Interviewer: The target is the NatK-like C-terminal domain of a sensor histidine kinase from Oscillospiraceae: MSGNNIIDAVINCKAAEAETLSIPFQYSVELPHPIEIDQVDICAILSNQIDNAFEASQQLSDTTKRNVSVKIWVKNDSTLFFRVENYVDADPLISNPNLQTTKADSQELHGLGLQNIADTAKKYGGALRSSYQDHYFVSTAFVCLNPF

The starting binder is a nanobody, numbered sequentially along its chain: EVQLVESGGGLVQPGGSLRLSCAASGRPLSDYTMAWFRQAPGQEREFVAGISKKGFVTLYADSVRGRFTNSRDNSKNTLYLQMNSLRAEDTAVYYCAASEDSGLLGIKYRRVKLYWGQGTLVTVSS

In silico complex, binder last:
Amino acid sequence: MSGNNIIDAVINCKAAEAETLSIPFQYSVELPHPIEIDQVDICAILSNQIDNAFEASQQLSDTTKRNVSVKIWVKNDSTLFFRVENYVDADPLISNPNLQTTKADSQELHGLGLQNIADTAKKYGGALRSSYQDHYFVSTAFVCLNPF
Amino acid sequence: EVQLVESGGGLVQPGGSLRLSCAASGRPLSDYTMAWFRQAPGQEREFVAGISKKGFVTLYADSVRGRFTNSRDNSKNTLYLQMNSLRAEDTAVYYCAASEDSGLLGIKYRRVKLYWGQGTLVTVSS
């Protein structure tokens, strides 16, 4: 029954923030067993993913389209997934390669902490994957769980 | 203290829909984080859905995600559960619950005080 204390704390903190920001926020946490991931690394992945979704949601011109969801689960007892989705008007990073080519001196990385998320996931044999479908940006990070 | 009365239960065929209501009185619904629980015969009462005081934050049990929608109208002092694509395993008495606590995880795991309604029966014929 008990989830991870740091995951629960991050979720509770971000839920309170979503309520203050008037951002629709849904989440699901399904952890069948206690997990052994460094607390700082969980925060570095999950907090940054959610903060990016909140920042993107605040930039929407139509605030009635704000929608952020989080799903955290374990697959095959071996892989912990963090998926954060948010509504976007269009694919901002992938759909804008012309901005990068027309600004010869700028290579602007969108999303605070994207490299930090990916680097942290790599410590545990995982990765960060991003995708876009039907007005939703999907950020999926995963880490391989360590046996005791 | 807050009083909660559920309504809208009934008999429905698999694949059908129902909308449950939970009317609050005695205290404003806006003071409470709200949830739905359900209890099938011989089973423990289980969490179905939760919603924050202003309605921006929601939490669903995996068994109902995508099929049920929990919403609130604080101006009408009423909580709603829209249940779509109903299955036989959704048959239960559905309870409305209120908590002064803000955290949905504390409500899901019943680590906080909850005020309960009397329940409304939903039967999905197999």
């Amino acid at each position: 029954m008990s989830g991870n204390n740091i995951i629960d704390a991050v979720i509770n903190c971000k839920a309170a923030e979503a309520e203050t920001l008037s951002i629709p926020f849904q989440y699901s946490v399904e952890l069948p067993h206690p997990i052994e991931i460094d607390q700082v690394d969980i925060c570095a992945i999950l907090s940054n993913q959610i903060d990016n979704a909140f920042e993107a949601s605040q930039q929407l011109s139509d605030t009635t389209k704000r929608n952020v969801s989080v799903k955290i689960w374990v697959k095959n007892d071996s892989t912990l997934f963090f998926r954060v989705e948010n509504y976007v008007d269009a694919d901002p990073l992938i759909s804008n390669p012309n901005l990068q080519t027309t600004k010869a001196d700028s290579q602007e990385l969108h999303g605070l902490g994207l490299q930090n998320i990916a680097d942290t996931a790599k410590k545990y044999g995982g990765a960060l994957r991003s995708s876009y479908q039907d007005h939703y940006f999907v950020s999926t990070a995963f880490v391989c769980l360590n046996p005791f | 203290e807050v009083q909660l009365v559920e309504s809208g239960g009934g008999l429905v065929q698999p694949g059908g829909s129902l909308r449950l209501s939970c009317a609050a009185s005695g205290r404003p619904l806006s003071d409470y984080t709200m949830a739905w629980f359900r209890q099938a015969p011989g089973q423990e009462r289980e969490f179905v859905a939760g919603i924050s005081k202003k309605g921006f934050v929601t939490l669903y049990a995996d068994s109902v995600r995508g099929r049920f929608t929990n919403s609130r109208d604080n101006s009408k002092n009423t909580l709603y559960l829209q249940m779509n694509s109903l299955r036989a395993e959704d048959t239960a008495v559905y309870y409305c619950a209120a908590s002064e606590d803000s955290g949905l995880l504390g409500i899901k795991y019943r680590r906080v005080k909850l005020y309960w309604g009397q329940g409304t029966l939903v039967t999905v014929s197999s």

How does it sit?

Designer: The structures and outcomes here are computed predictions, plausible but not measured. The binder's CDR2 lies along a target strand, where binder F56 and T58 pair backbones with target F25 and Y27. Binder S52, K53, K54 and F56 hydrogen-bond to E19 on a neighbouring target helix. In CDR3, L105 rests against target D8 and Y27, while Y109 and R111 reach target M1. The framework contributes through D62 and R65.

Interviewer: What does G55→Y do in CDR2?

Designer: The predicted effect is strongly negative. G55 only grazes target E19, yet with tyrosine the binder has no reliable placement. The loop may need glycine's flexibility or small size.

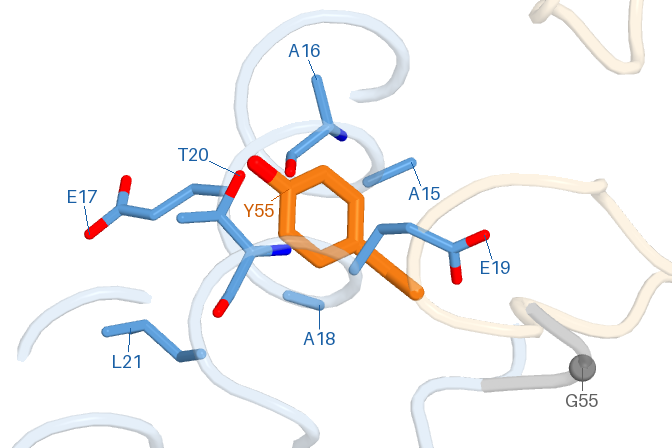
G55→Y overlaid on the earlier pose near target A18, E19 and T20, with the old side chain gray, the new one orange and target residues blue. Dashes in these pictures mark polar contacts in a single prediction; the text counts only contacts that most of the models share.

Interviewer: And T58→V, further along CDR2?

Designer: It is a predicted gain and becomes the running best. Backbone pairing with target F25 and Y27 persists, and binder Y60 adds a backbone bond to Y27. Binder V57 now meets target E19 and binder D62 forms a salt bridge with target K71, though Y109 leaves target M1. Valine swaps a hydroxyl for a methyl and favors extended backbones, which may steady the pairing.

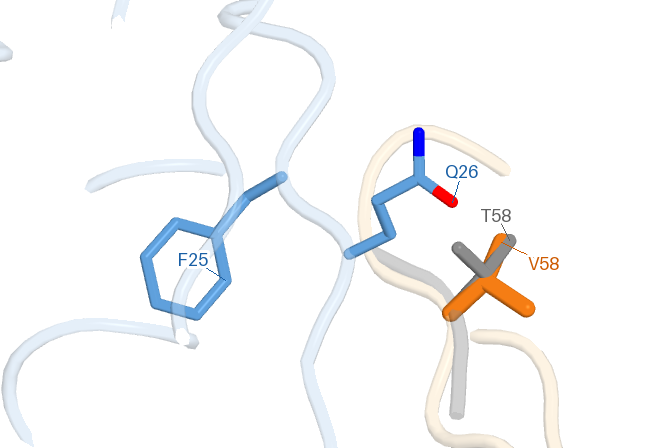
T58→V beside target F25 and Q26.

Interviewer: What about F56→L?

Designer: A large predicted loss. F56 pairs with target F25 and packs against target E19, S22, I23 and P24. Leucine is also hydrophobic, but smaller, and this candidate finds no dependable pose. The contacts alone don't say why.

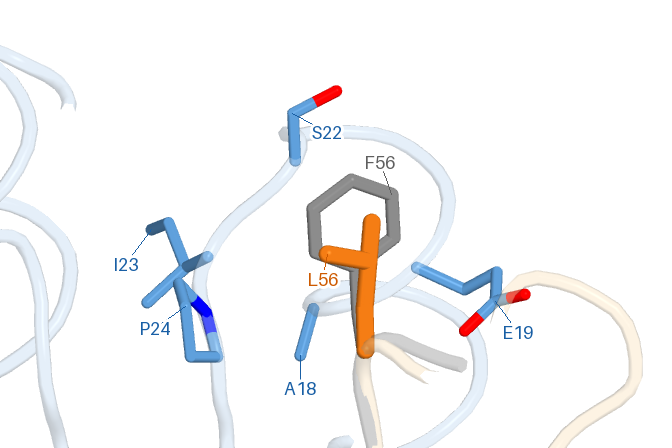
F56→L among target E19, S22, I23 and P24.

Interviewer: How does F56→R fare?

Designer: It is predicted to be very harmful, and the binder's position becomes uncertain. A flexible, charged side chain probably suits the patch around target I23 and P24 less well than a nonpolar one.

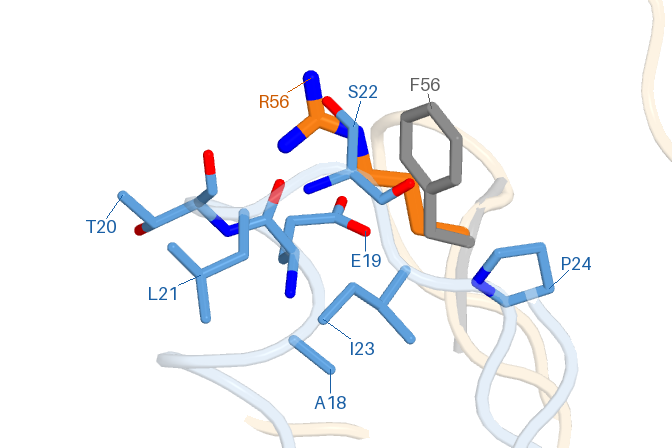
F56→R overlaid on the earlier pose near target E19, S22, I23 and P24.

Interviewer: In CDR3, what comes of G103→A + Y109→W?

Designer: The pair is predicted to be strongly deleterious. Position 103 has no lasting target contact either way, and tryptophan gives up Y109's faint touch on target D8. Binder Y60's backbone bond and D62's salt bridge also disappear. The effect may be indirect, and neither edit can be singled out.

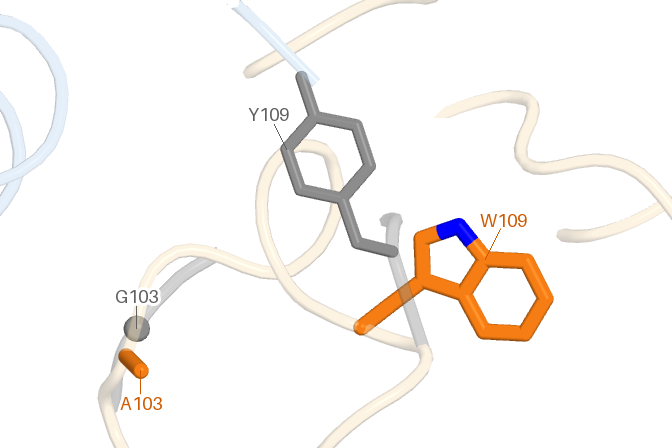
G103→A + Y109→W, with the old binder laid onto the new pose and no target residue near enough to draw.

Interviewer: What happens with K54→R + L104→I?

Designer: The predicted effect is negative. Arginine keeps lysine's contacts with target E19 and adds hydrogen bonds to that residue's backbone and to target S22. Position 104 only brushes target Y27, before and after. Binder V58 picks up target Q26, but Y60 loses its backbone bond, which may matter more than the additions.

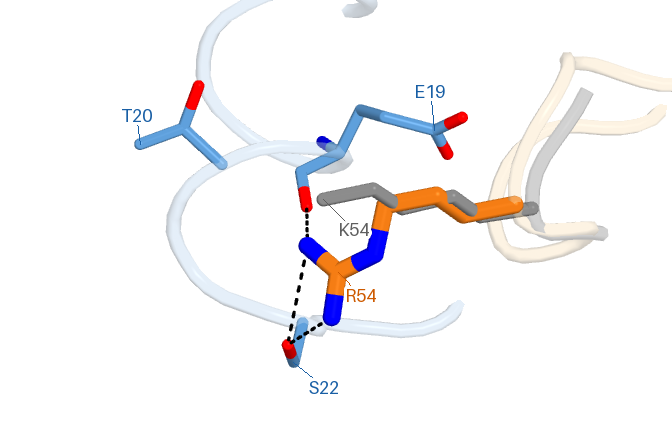
K54→R beside target E19, T20 and S22.

Interviewer: Take S52→K, in CDR2.

Designer: It brings a large predicted loss. S52 hydrogen-bonds to target E19, and although lysine offers the complementary charge, no convincing complex emerges. The longer side chain may not fit against the helix.

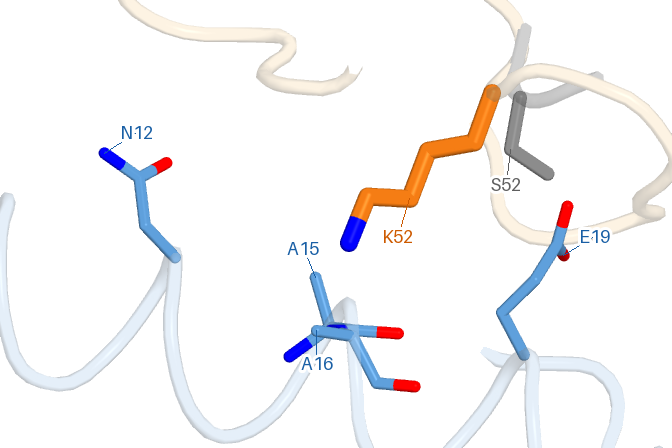
S52→K overlaid on the earlier pose near target N12, A15, A16 and E19.

Interviewer: And F56→L + R111→Y?

Designer: The predicted effect is sharply negative. R111 has no stable target contact in the running best, and replacing it doesn't make up for exchanging F56's ring. As with F56→L alone, the pose is unresolved.

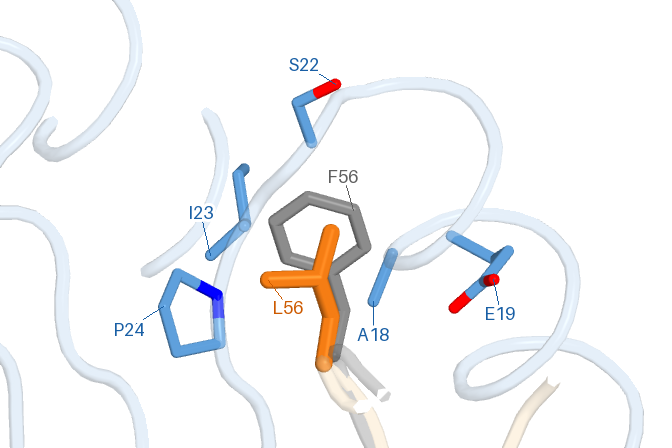
F56→L near target A18, E19, S22, I23 and P24.

Interviewer: What about V58→A + L105→N?

Designer: Together they are predicted to be very harmful. Alanine retains the backbone pairing and touches target Q26. Asparagine trades L105's packing on target D8 and Y27 for hydrogen bonds to target N12 and Y27. Lost nonpolar cover or alanine's weaker strand preference could be responsible.

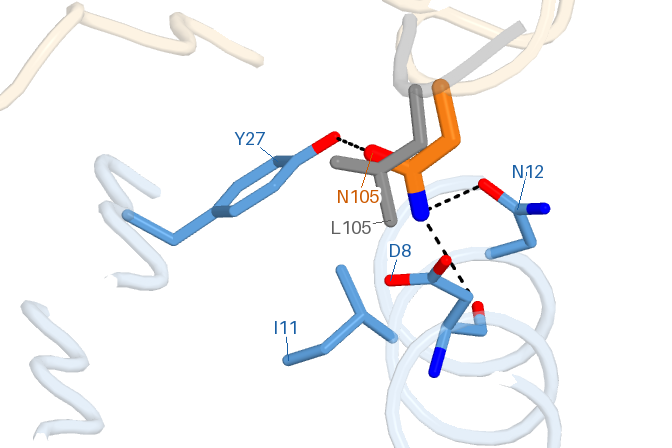
L105→N among target D8, I11, N12 and Y27.

Interviewer: How does V58→Q + R111→K compare?

Designer: It is a predicted loss. Glutamine still pairs with target F25 and Y27, and neither residue at 111 holds on to the target. The contacts leave this result unexplained.

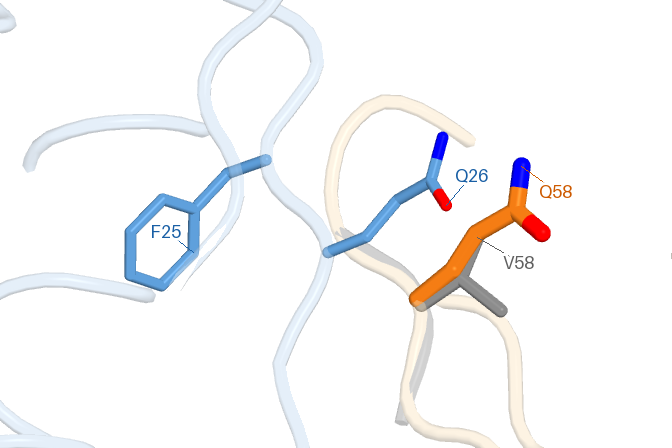
V58→Q next to target F25 and Q26.

Interviewer: What does G55→D do?

Designer: It is predicted to be highly deleterious, leaving no trustworthy pose. Aspartate would put a negative charge near target E19, which glycine just skims. Since uncharged tyrosine also fares badly, limited room or backbone strain is the likelier shared cause.

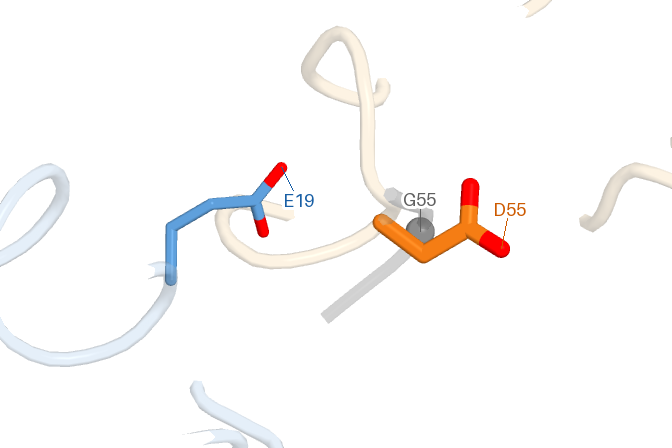
G55→D overlaid on the earlier pose beside target E19.

Interviewer: And S52→Y + L59→N, both in CDR2?

Designer: A large loss is predicted, with the binder's placement in doubt. The edits replace both the small hydrogen-bond donor to target E19 and a leucine lying against target Y27. Either could do the damage.

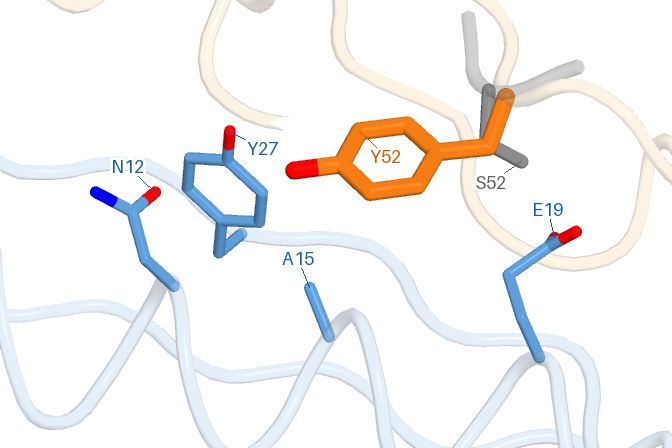
S52→Y near target N12, A15, E19 and Y27.

Interviewer: What about S52→H by itself?

Designer: The predicted effect is strongly negative. Histidine could in principle bond to target E19 as serine does, but no settled pose appears. Every replacement so far is bulkier than serine, which suggests a tight space.

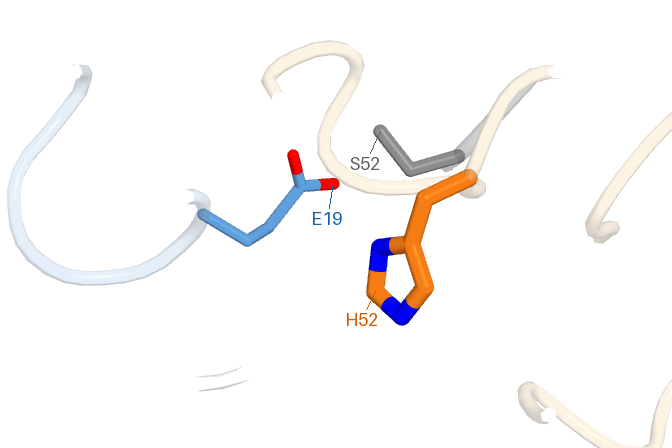
S52→H overlaid on the earlier pose beside target E19.

Interviewer: How does V57→L + V58→T do?

Designer: That candidate is predicted to be very harmful and has no reliable pose. V57 nestles among target A15, E19, F25 and Y27, where helix meets strand. The starting design docks with T58, so suspicion falls mainly on the longer leucine, though it isn't tested alone.

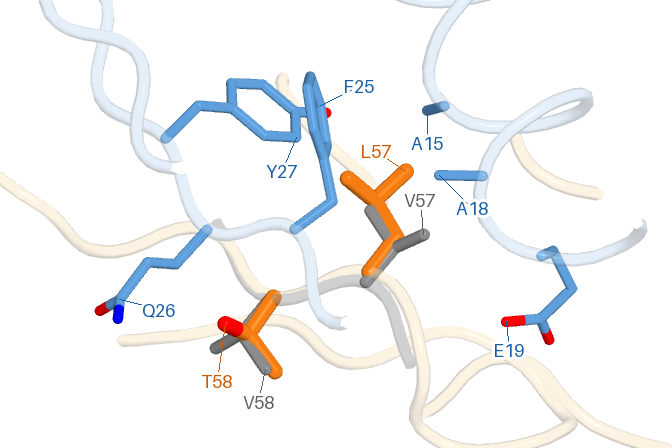
V57→L + V58→T overlaid on the earlier pose near target A15, E19, F25, Q26 and Y27.

Interviewer: What comes of F56→L + G103→S?

Designer: The pair is predicted to be beneficial and becomes the running best. Leucine keeps phenylalanine's packing partners and its pairing with target F25, but drops the backbone bond to target E19. Binder K54 also lets go of E19. Serine lightly touches target N12, where glycine had no steady contact. Binder K108 gains a salt bridge to target E30, Y109 settles against target S2 and G3, and binder D62 no longer has its charge close to E30's.

Since F56→L alone is a large predicted loss, serine makes the difference in this background, perhaps by reshaping CDR3. Whether it would help alongside F56 is unknown.

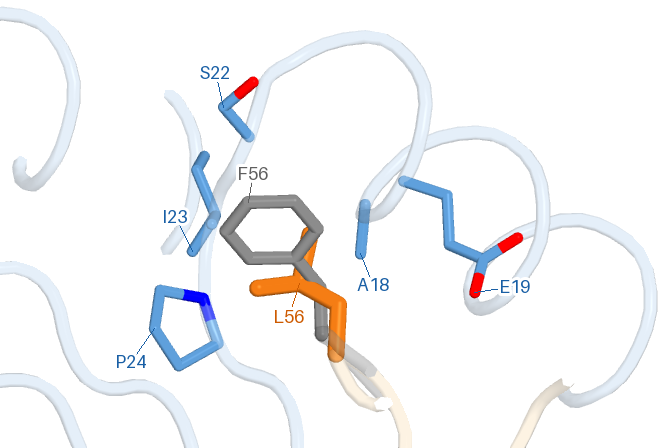
F56→L beside target E19, S22, I23 and P24.

Interviewer: And V57→F + L105→Q?

Designer: The predicted effect is strongly negative, with no credible pose. Phenylalanine may overfill valine's niche between the target's helix and strand, while glutamine puts a polar group where L105 covers target D8, I11 and Y27. Their shares can't be separated.

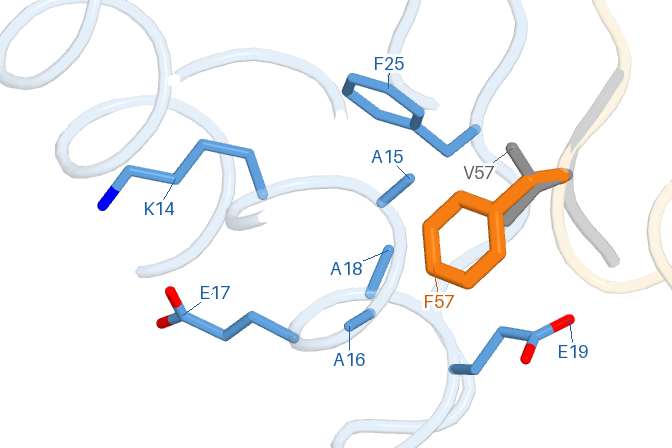
V57→F overlaid on the earlier pose near target A15, A18, E19 and F25.

Interviewer: Which design is best overall?

Designer: The one carrying F56→L + T58→V + G103→S, a large predicted gain over the start, with a confidently modelled interface. Its sequence is: EVQLVESGGGLVQPGGSLRLSCAASGRPLSDYTMAWFRQAPGQEREFVAGISKKGLVVLYADSVRGRFTNSRDNSKNTLYLQMNSLRAEDTAVYYCAASEDSSLLGIKYRRVKLYWGQGTLVTVSS

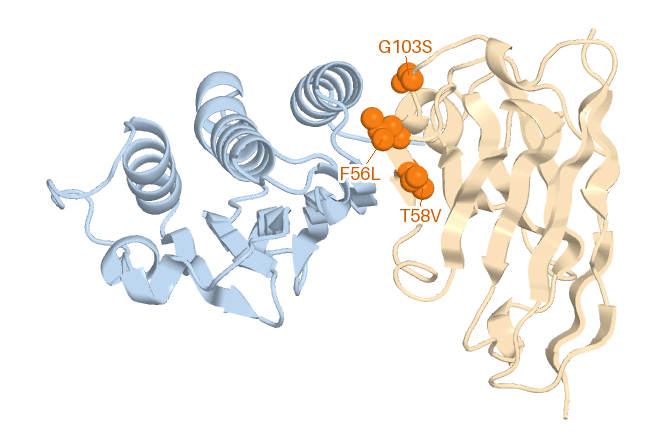
The final complex, with the target pale blue, the binder pale orange and side chains that differ from the start as orange spheres.

Interviewer: So what does this target want from a binder?

Designer: The predictions favor a strand that pairs with target F25 and Y27 through binder positions 56, 58 and 60, with valine preferred at 58. They favor a small hydrogen-bond donor at 52 for target E19, glycine at 55 and a compact valine at 57. Position 56 suits a hydrophobic side chain against target I23 and P24, either phenylalanine or, when accompanied by S103, leucine.

Binder L59, L104 and L105 give nonpolar cover to target Y27, although the evidence for keeping them comes only from combined edits. Around that core, binder D62, K108 and R111 form salt bridges with target K71, E30 and D8 respectively. Binder R65 hydrogen-bonds to target S28 and S69, and Y109 rests on the target's N-terminus.

The predictions argue against bulk at 52 or 55 and arginine at 56, and more tentatively against larger residues at 57 or polar ones at 59 and 105. Extra hydrogen bonds don't ensure a predicted gain, and an edit that is harmful alone can belong to a helpful pair.